Student: Which surface of the target, a bacterial tRNA-specific adenosine deaminase, does this minibinder cover?

Target: MLTDDDKRLMRVAYQEAKAGFDEGGCPIGSVLARNGTIISQGRNQRVQQGDPIAHGEMDALRKAGRQKTYRDTVLYTTLSPCMMCAGTIVQFGIPRVVIGDTKNFGGNEDFLRDRGVEVVLAEDPDCIALMRRFVTEQPELWAEDIAD

Starting binder: DEKKEKFEKALNKFAKIAKKKFKKFLEEKKENGEKIDPREKFRLIYKLLRYIYREAKKYIEKNIDDPELKEYQIKRTFKLIEELFDELQ

This is the structural model for those sequences.
Amino acid sequence: MLTDDDKRLMRVAYQEAKAGFDEGGCPIGSVLARNGTIISQGRNQRVQQGDPIAHGEMDALRKAGRQKTYRDTVLYTTLSPCMMCAGTIVQFGIPRVVIGDTKNFGGNEDFLRDRGVEVVLAEDPDCIALMRRFVTEQPELWAEDIAD
Amino acid sequence: DEKKEKFEKALNKFAKIAKKKFKKFLEEKKENGEKIDPREKFRLIYKLLRYIYREAKKYIEKNIDDPELKEYQIKRTFKLIEELFDELQ
């Protein structure tokens, strides 16, 4: 169930994705929050920084720095997380993930649910449209991100 | 113009090949009683879209001295890929 905080924070994640798109990278943005307050935000940096593991989720977690716990946080991300990021969500015990887009990529939602993570599908039209444009116009760059 | 029409015919041919391969994938899953893994489906979809992109690029690269035709061909290719992605969903 999407809350008003979820909608607002997904907007912030989308703006990170848009910034990444304008930089020529994969337009995937993420926000880590606690009680509706942003701890950190980030975006896929694979192209921009040449960092193969700097997905949006990973960038946001890195920018959050040392946290005593993640068990009271929510992760917002504009695209369904890959297996690396899904595993990281589980490892840190992040209890809730809000996903902007499962229309352009997906398949790890059940992995997350099976391990106790609440998965909320926002299916945000702006996230979906931005990612659709990227995969249409930059299919070779997207192929790199999905290791194909 | 004749070059534009020829390109449209080539794009339609590439799309037909991609659609046939995706239909075969769906039929094989149904015949084997297998559920469709979304990760496997997306990987195939993106492979087919890249096929179209690469084949179209070969045509576009032949028009070194015609930037207007290149622009037309690029826009048309992206339009087809976008439409096909919606159809393969």
């Amino acid at each position: 169930m999407l809350t008003d905080d979820d909608k607002r924070l997904m907007r912030v994640a989308y703006q990170e994705a848009k910034a990444g798109f304008d930089e020529g990278g994969c337009p995937i943005g993420s926000v880590l929050a606690r009680n509706g307050t942003i701890i950190s935000q980030g975006r896929n940096q694979r192209v921009q920084q040449g960092d193969p593991i700097a997905h949006g989720e990973m960038d946001a977690l890195r920018k959050a720095g040392r946290q005593k716990t993640y068990r009271d946080t929510v992760l917002y991300t504009t695209l369904s997380p890959c297996m690396m990021c899904a595993g990281t969500i589980v490892q840190f015990g992040i209890p809730r993930v809000v996903i902007g887009d499962t229309k352009n990529f997906g398949g790890n939602e059940d992995f997350l649910r099976d391990r106790g993570v609440e998965v909320v599908l926002a299916e945000d039209p702006d996230c979906i449209a931005l990612m659709r444009r990227f995969v249409t116009e930059q299919p070779e760059l997207w192929a790199e991100d999905i290791a194909d | 113009d004749e070059k534009k029409e020829k390109f449209e015919k080539a794009l339609n041919k590439f799309a037909k090949i991609a659609k046939k391969k995706f239909k075969k994938f769906l039929e094989e899953k149904k015949e084997n009683g297998e559920k469709i893994d979304p990760r496997e489906k997306f990987r195939l979809i993106y492979k087919l879209l890249r096929y179209i992109y690469r084949e179209a690029k070969k045509y576009i690269e032949k028009n070194i001295d015609d930037p207007e035709l290149k622009e037309y061909q690029i826009k048309r290719t992206f339009k087809l890929i976008e439409e096909l992605f919606d159809e393969l969903q």

Tutor: It covers the loop from T102 to N108, a helical stretch from R132 to I146, and the tail ending at D148, mainly using its own second and third helices. All structures and effects here come from prediction and may not reflect real binding.

Student: Each design edits the best one so far, the parent. Does R43L/Y46N raise, lower or preserve binding?

Tutor: It lowers predicted binding sharply. On the binder's second helix, R43 pairs with the target's D148, while Y46 hydrogen-bonds to the N104 backbone and rests against V135, W142 and I146. Leucine cannot form that salt bridge, and the short asparagine reaches only W142 and I146. Either loss could matter.

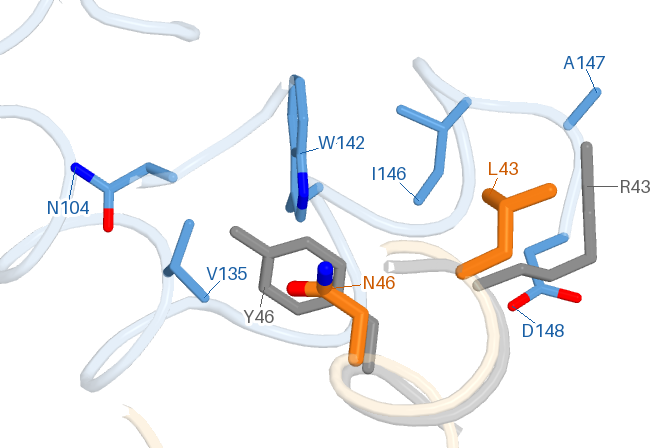
R43L/Y46N near N104, W142, I146 and D148, with old side chains gray, new ones orange and target residues blue. In every panel, a dashed line is a polar contact in that particular model; the text counts only contacts that most of the models share.

Student: Would you expect F42I/F85M to help the binder engage the target?

Tutor: No, it should hinder engagement. The binder's F42, on the second helix, lies across the target loop from K103 to G106, whereas isoleucine touches only F105. On the third helix, methionine at 85 trades N104 for T136. The reduced loop coverage is a plausible cause.

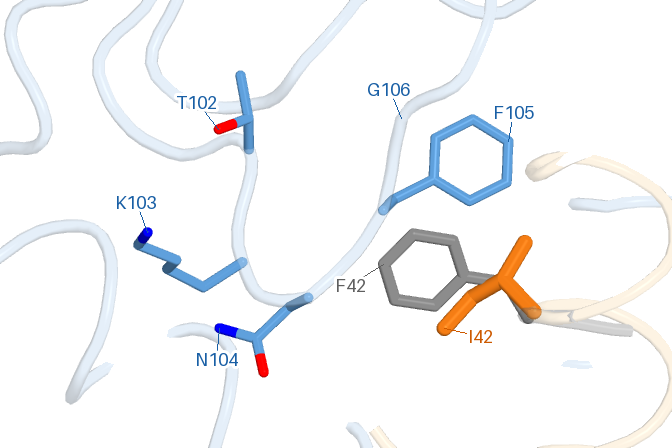
F42I beside the target's T102 to G106.

Student: Could K47R/E82S cost the binder some grip?

Tutor: No, the modelled grip tightens, and this becomes the parent. K47 has no steady partner, but arginine there forms a salt bridge with the target's D148, and the binder's R43 gains a hydrogen bond to the I146 backbone. Position 82 only grazes R132 and T136 either way, so the new bridge is the likelier explanation.

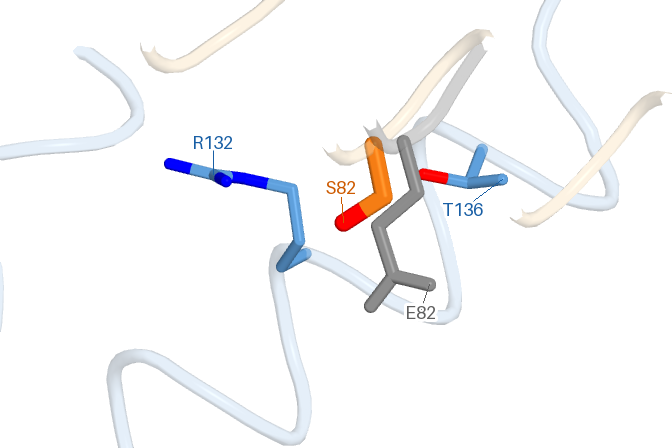
E82S near the target's R132 and T136.

Student: Does the Y53H/F85Q variant gain or lose affinity?

Tutor: Neither; predicted affinity is about the same, so the parent stays. Histidine at binder position 53 keeps the target's P139 but lets go of E140. Glutamine at 85 gives up V135 and hydrogen-bonds to N104 and R132, so polar contacts may make up for lost packing.

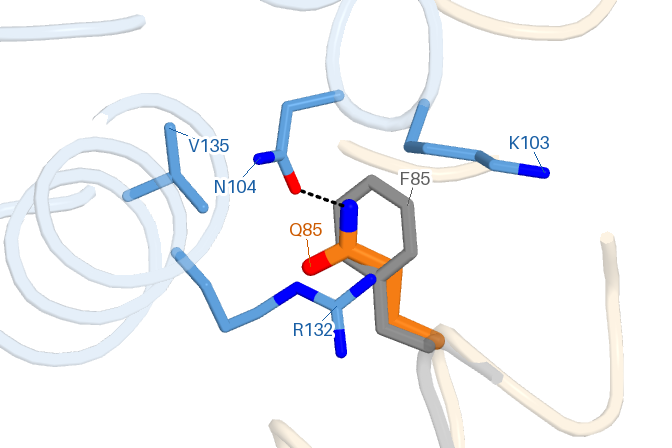
F85Q among the target's K103, N104, R132 and V135.

Student: Is binding raised, lowered or preserved by R47Y/R54E?

Tutor: Lowered, the prediction says. Tyrosine at 47 gives up the bridge to the target's D148 and merely brushes A147, and the binder's R43 loses its own bridge too. R54 pairs with the target's E140, so glutamate there turns attraction into likely repulsion. Both edits remove positive charge facing an acidic patch.

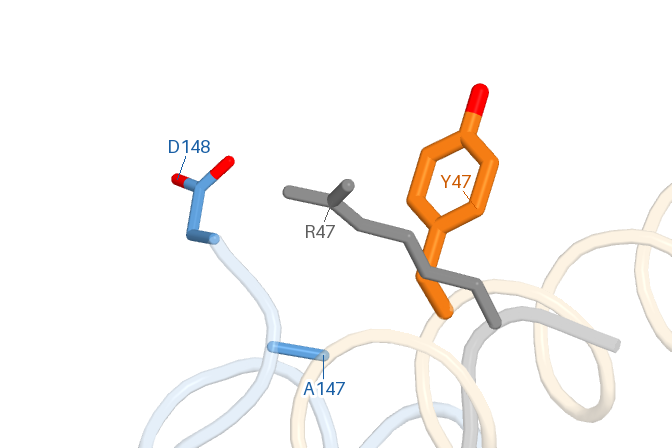
R47Y beside the target's A147 and D148.

Student: Should F42Y/F78L help engagement?

Tutor: No, it should hinder it severely. Tyrosine at 42 keeps the loop contacts and adds hydrogen bonds to the target backbone at T102 and K103, though R43 loses its D148 bridge. On the binder's third helix, F78 lies against T136 and E137, and leucine keeps only E137. New hydrogen bonds do not guarantee a better design.

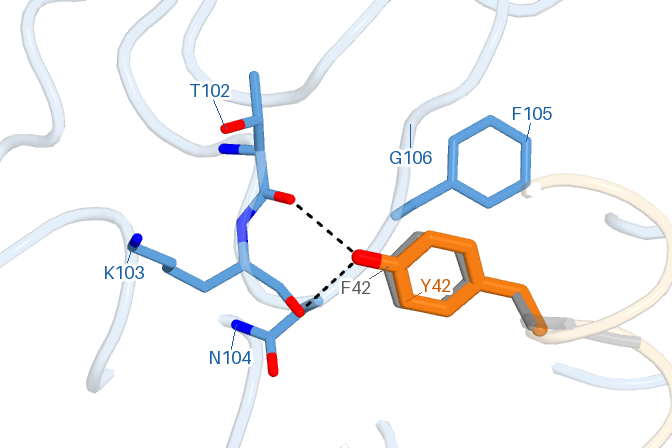
F42Y against the target's T102 to G106.

Student: Might Y53S/F85M loosen the grip?

Tutor: No, the computed grip stays about as before, and we keep the parent. Serine at 53 scarcely reaches the target's P139, and methionine at 85 retains R132 without N104 or V135. Shedding both rings at little cost suggests neither is essential.

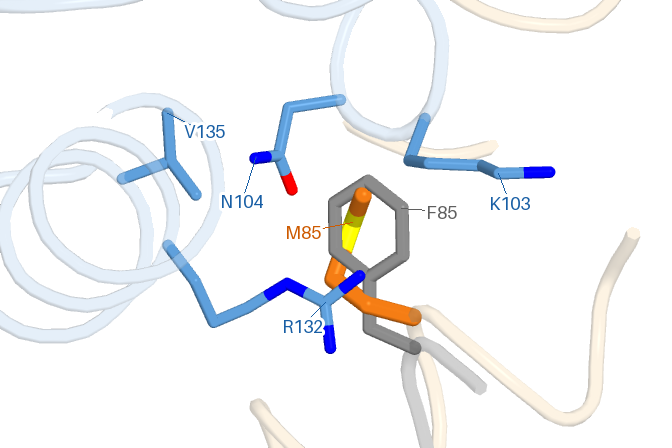
F85M with the target's K103, N104, R132 and V135.

Student: Tell me whether P38V/I81N gains or loses affinity.

Tutor: It gains predicted affinity and becomes the parent. The binder's P38 touches only G107 of the target, while valine touches G106 as well. Glycines leave their backbone exposed, which may suit a small nonpolar neighbor. Asparagine at 81 largely gives up isoleucine's contact with T136, so valine looks the likelier contributor, though it is never tried alone.

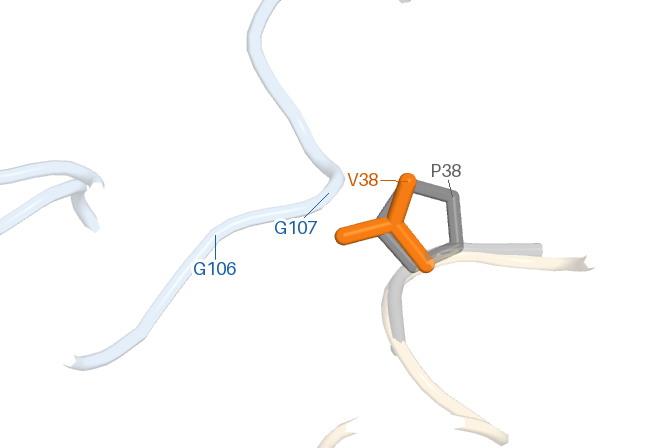
P38V next to the target's G106 and G107.

Student: Does F42Y/R50K raise, lower or preserve binding?

Tutor: It roughly preserves predicted binding, leaving the parent in place. Tyrosine at 42 still covers the target's N104 to G106. Lysine at 50 trades P139 for E140 but keeps arginine's contact with A143 and its bridge to D148. Ring and charge both survive, and since tyrosine is tolerated here, F78L looks more suspect in the earlier pair.

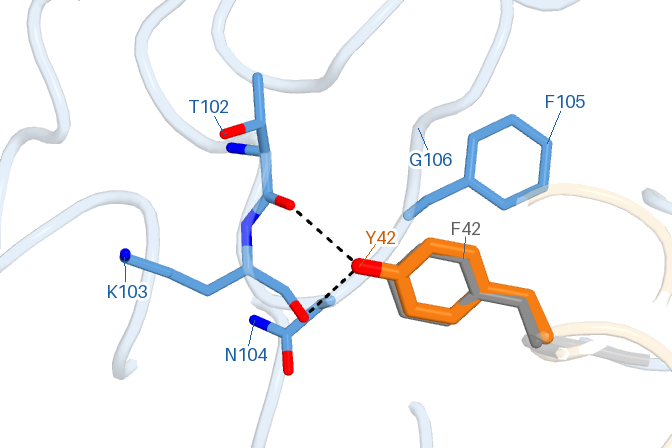
F42Y alongside the target's T102 to G106.

Student: Would you expect R50G/F85W to help?

Tutor: No, it should hinder engagement greatly. Glycine at 50 loses the target's A143 and D148, and it tends to destabilize helices. The binder's R54 also loses its bridge to E140. Tryptophan at 85 adds K103 to its N104 and R132 contacts, but any benefit is apparently outweighed.

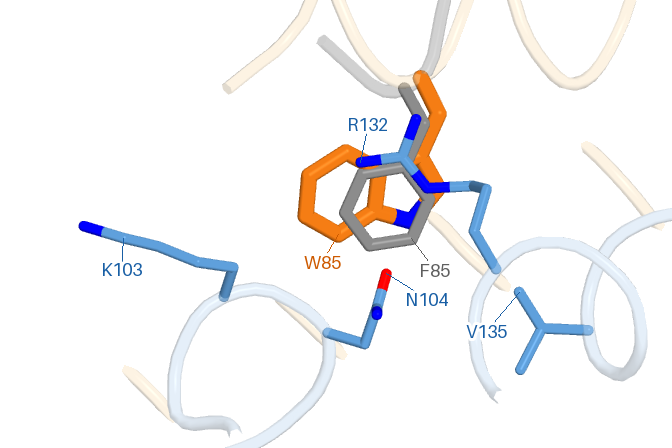
F85W near the target's K103, N104, R132 and V135.

Student: Could R54K/F78L cost some grip?

Tutor: Yes, the modelled grip loosens a great deal. Lysine at 54 keeps the charge but hardly reaches the target's E140, so the bridge is gone. Leucine at 78 still touches T136 and E137, and contacts alone don't explain a drop this large. Both designs with F78L fare very poorly, hinting that a ring matters there.

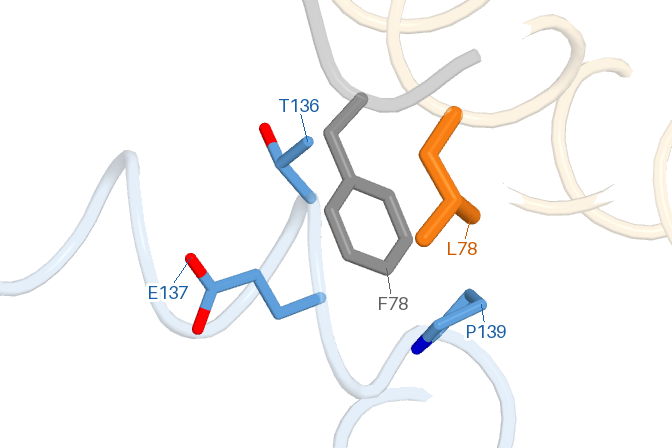
F78L by the target's T136, E137 and P139.

Student: Does F78Y/F85M gain or lose affinity?

Tutor: It gains affinity in the prediction and is the new parent. Tyrosine at 78 keeps a ring against the target's T136 and E137. Methionine at 85 drops N104 but holds R132, to which the binder's S82 gains a hydrogen bond. Earlier pairs with F85M bring no gain, which points tentatively to the tyrosine, although its partners are unchanged.

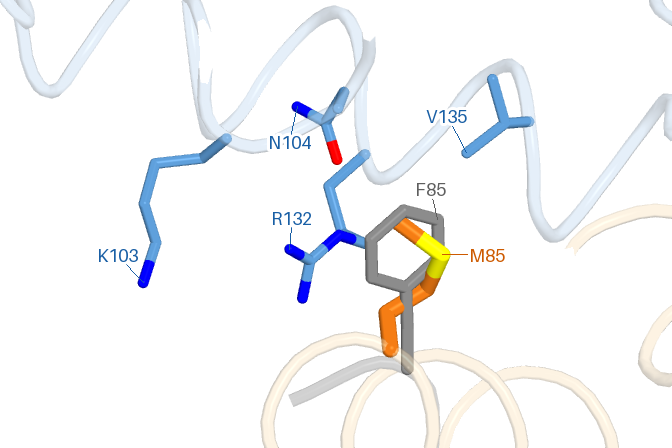
F85M facing the target's K103, N104, R132 and V135.

Student: Will F42L/D86W raise, lower or preserve binding?

Tutor: It lowers computed binding steeply. Leucine at 42 only skims the target loop, and the binder's V38 loses both glycines. Tryptophan at 86 removes aspartate's salt bridge with the target's R132 and makes little contact in return. Two separate parts of the interface suffer together.

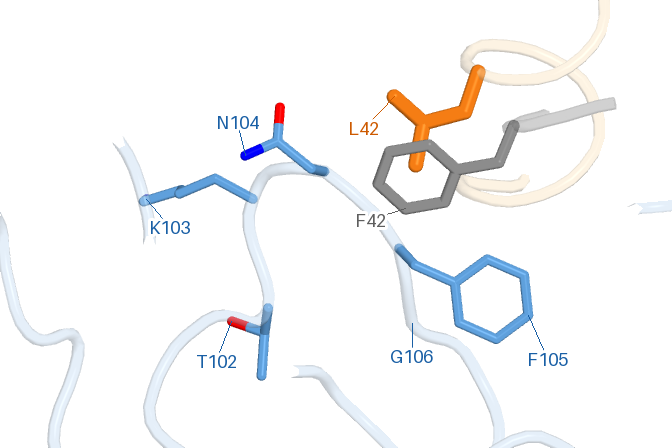
F42L near the target's T102 to G106.

Student: Do you expect M85Q/D86V to help engagement?

Tutor: No, it should hinder it. Glutamine at 85 swaps contact with the target's R132 for a hydrogen bond to N104. Valine at 86 touches R132 but cannot pair with its charge, and the binder's S82 loses its hydrogen bonds there. Glutamine is tolerated in an earlier design, so losing aspartate is the likelier problem.

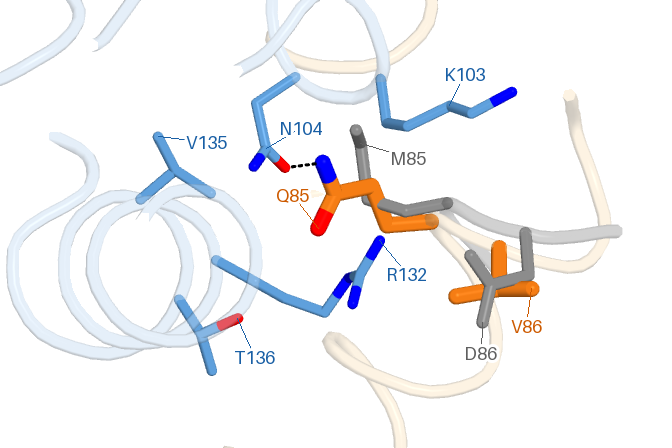
M85Q/D86V around the target's N104, R132, V135 and T136.

Student: Could V38S/F42I cost the binder grip?

Tutor: Yes, the predicted grip loosens. Serine at 38 is in only faint contact with the target's G107, and isoleucine at 42 with N104. The binder's R39 slips off G107 as well. Smaller side chains seem to leave this loop poorly covered.

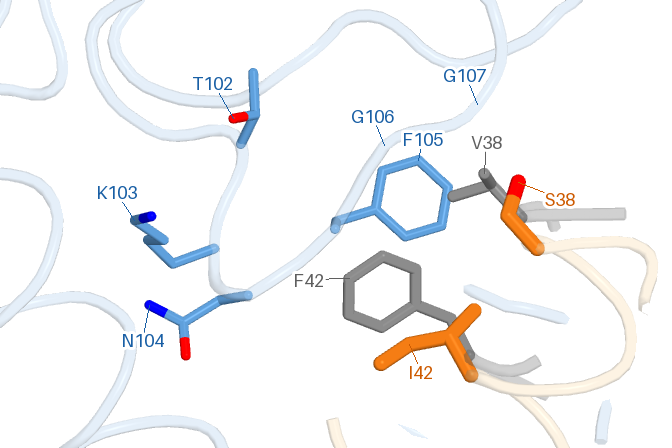
V38S/F42I along the target's T102 to G107.

Student: Does F42Y/R54E gain or lose affinity?

Tutor: It loses predicted affinity. Tyrosine at 42 again hydrogen-bonds to the target backbone at T102 and K103, but glutamate at 54 faces the like-charged E140, and the binder's R43 loses its D148 bridge. Because tyrosine can be tolerated, the charge reversal is the stronger suspect.

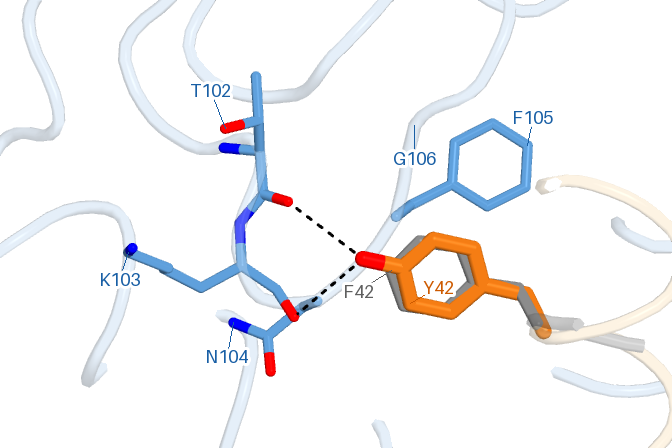
F42Y with the target's T102 to G106.

Student: Which design is best overall?

Tutor: The parent carrying P38V/K47R/F78Y/I81N/E82S/F85M. It is predicted to bind far better than the start, with a confidently modelled interface.

Final binder: DEKKEKFEKALNKFAKIAKKKFKKFLEEKKENGEKIDVREKFRLIYRLLRYIYREAKKYIEKNIDDPELKEYQIKRTYKLNSELMDELQ

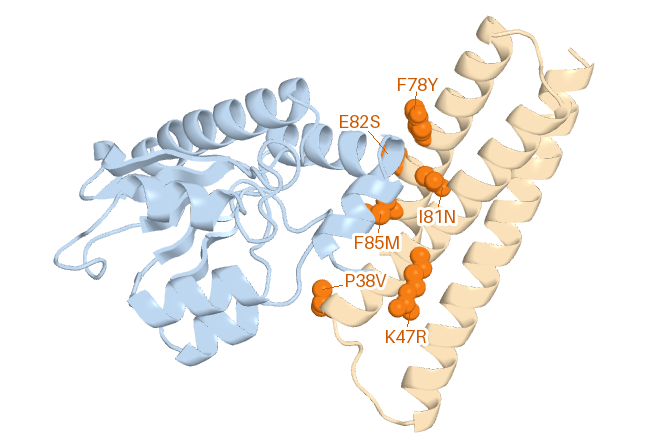
The final complex, with the target pale blue, the binder pale orange and side chains that differ from the start as orange spheres.

Student: So what does this target want from a binder?

Tutor: Since the edits come in pairs, single positions are judged by inference. Over the target's K103 to G107 loop, the predictions favor an aromatic ring at binder position 42, with valine at 38. They favor keeping Y46, which spans the N104 backbone and the nonpolar V135, W142 and I146.

The acidic end of the target suits positive side chains: arginines at 43 and 47 and arginine or lysine at 50 for D148, and arginine at 54 for E140. On the binder's third helix, the favored choices are a ring at 78 against T136 and E137, and aspartate at 86, with serine at 82, facing R132. Positions 53 and 85 appear more forgiving.

The predictions argue against aliphatic replacements at 42 or 78, shortening 46, glycine at 50, negative charge opposite E140, and giving up the salt bridges to D148 or R132.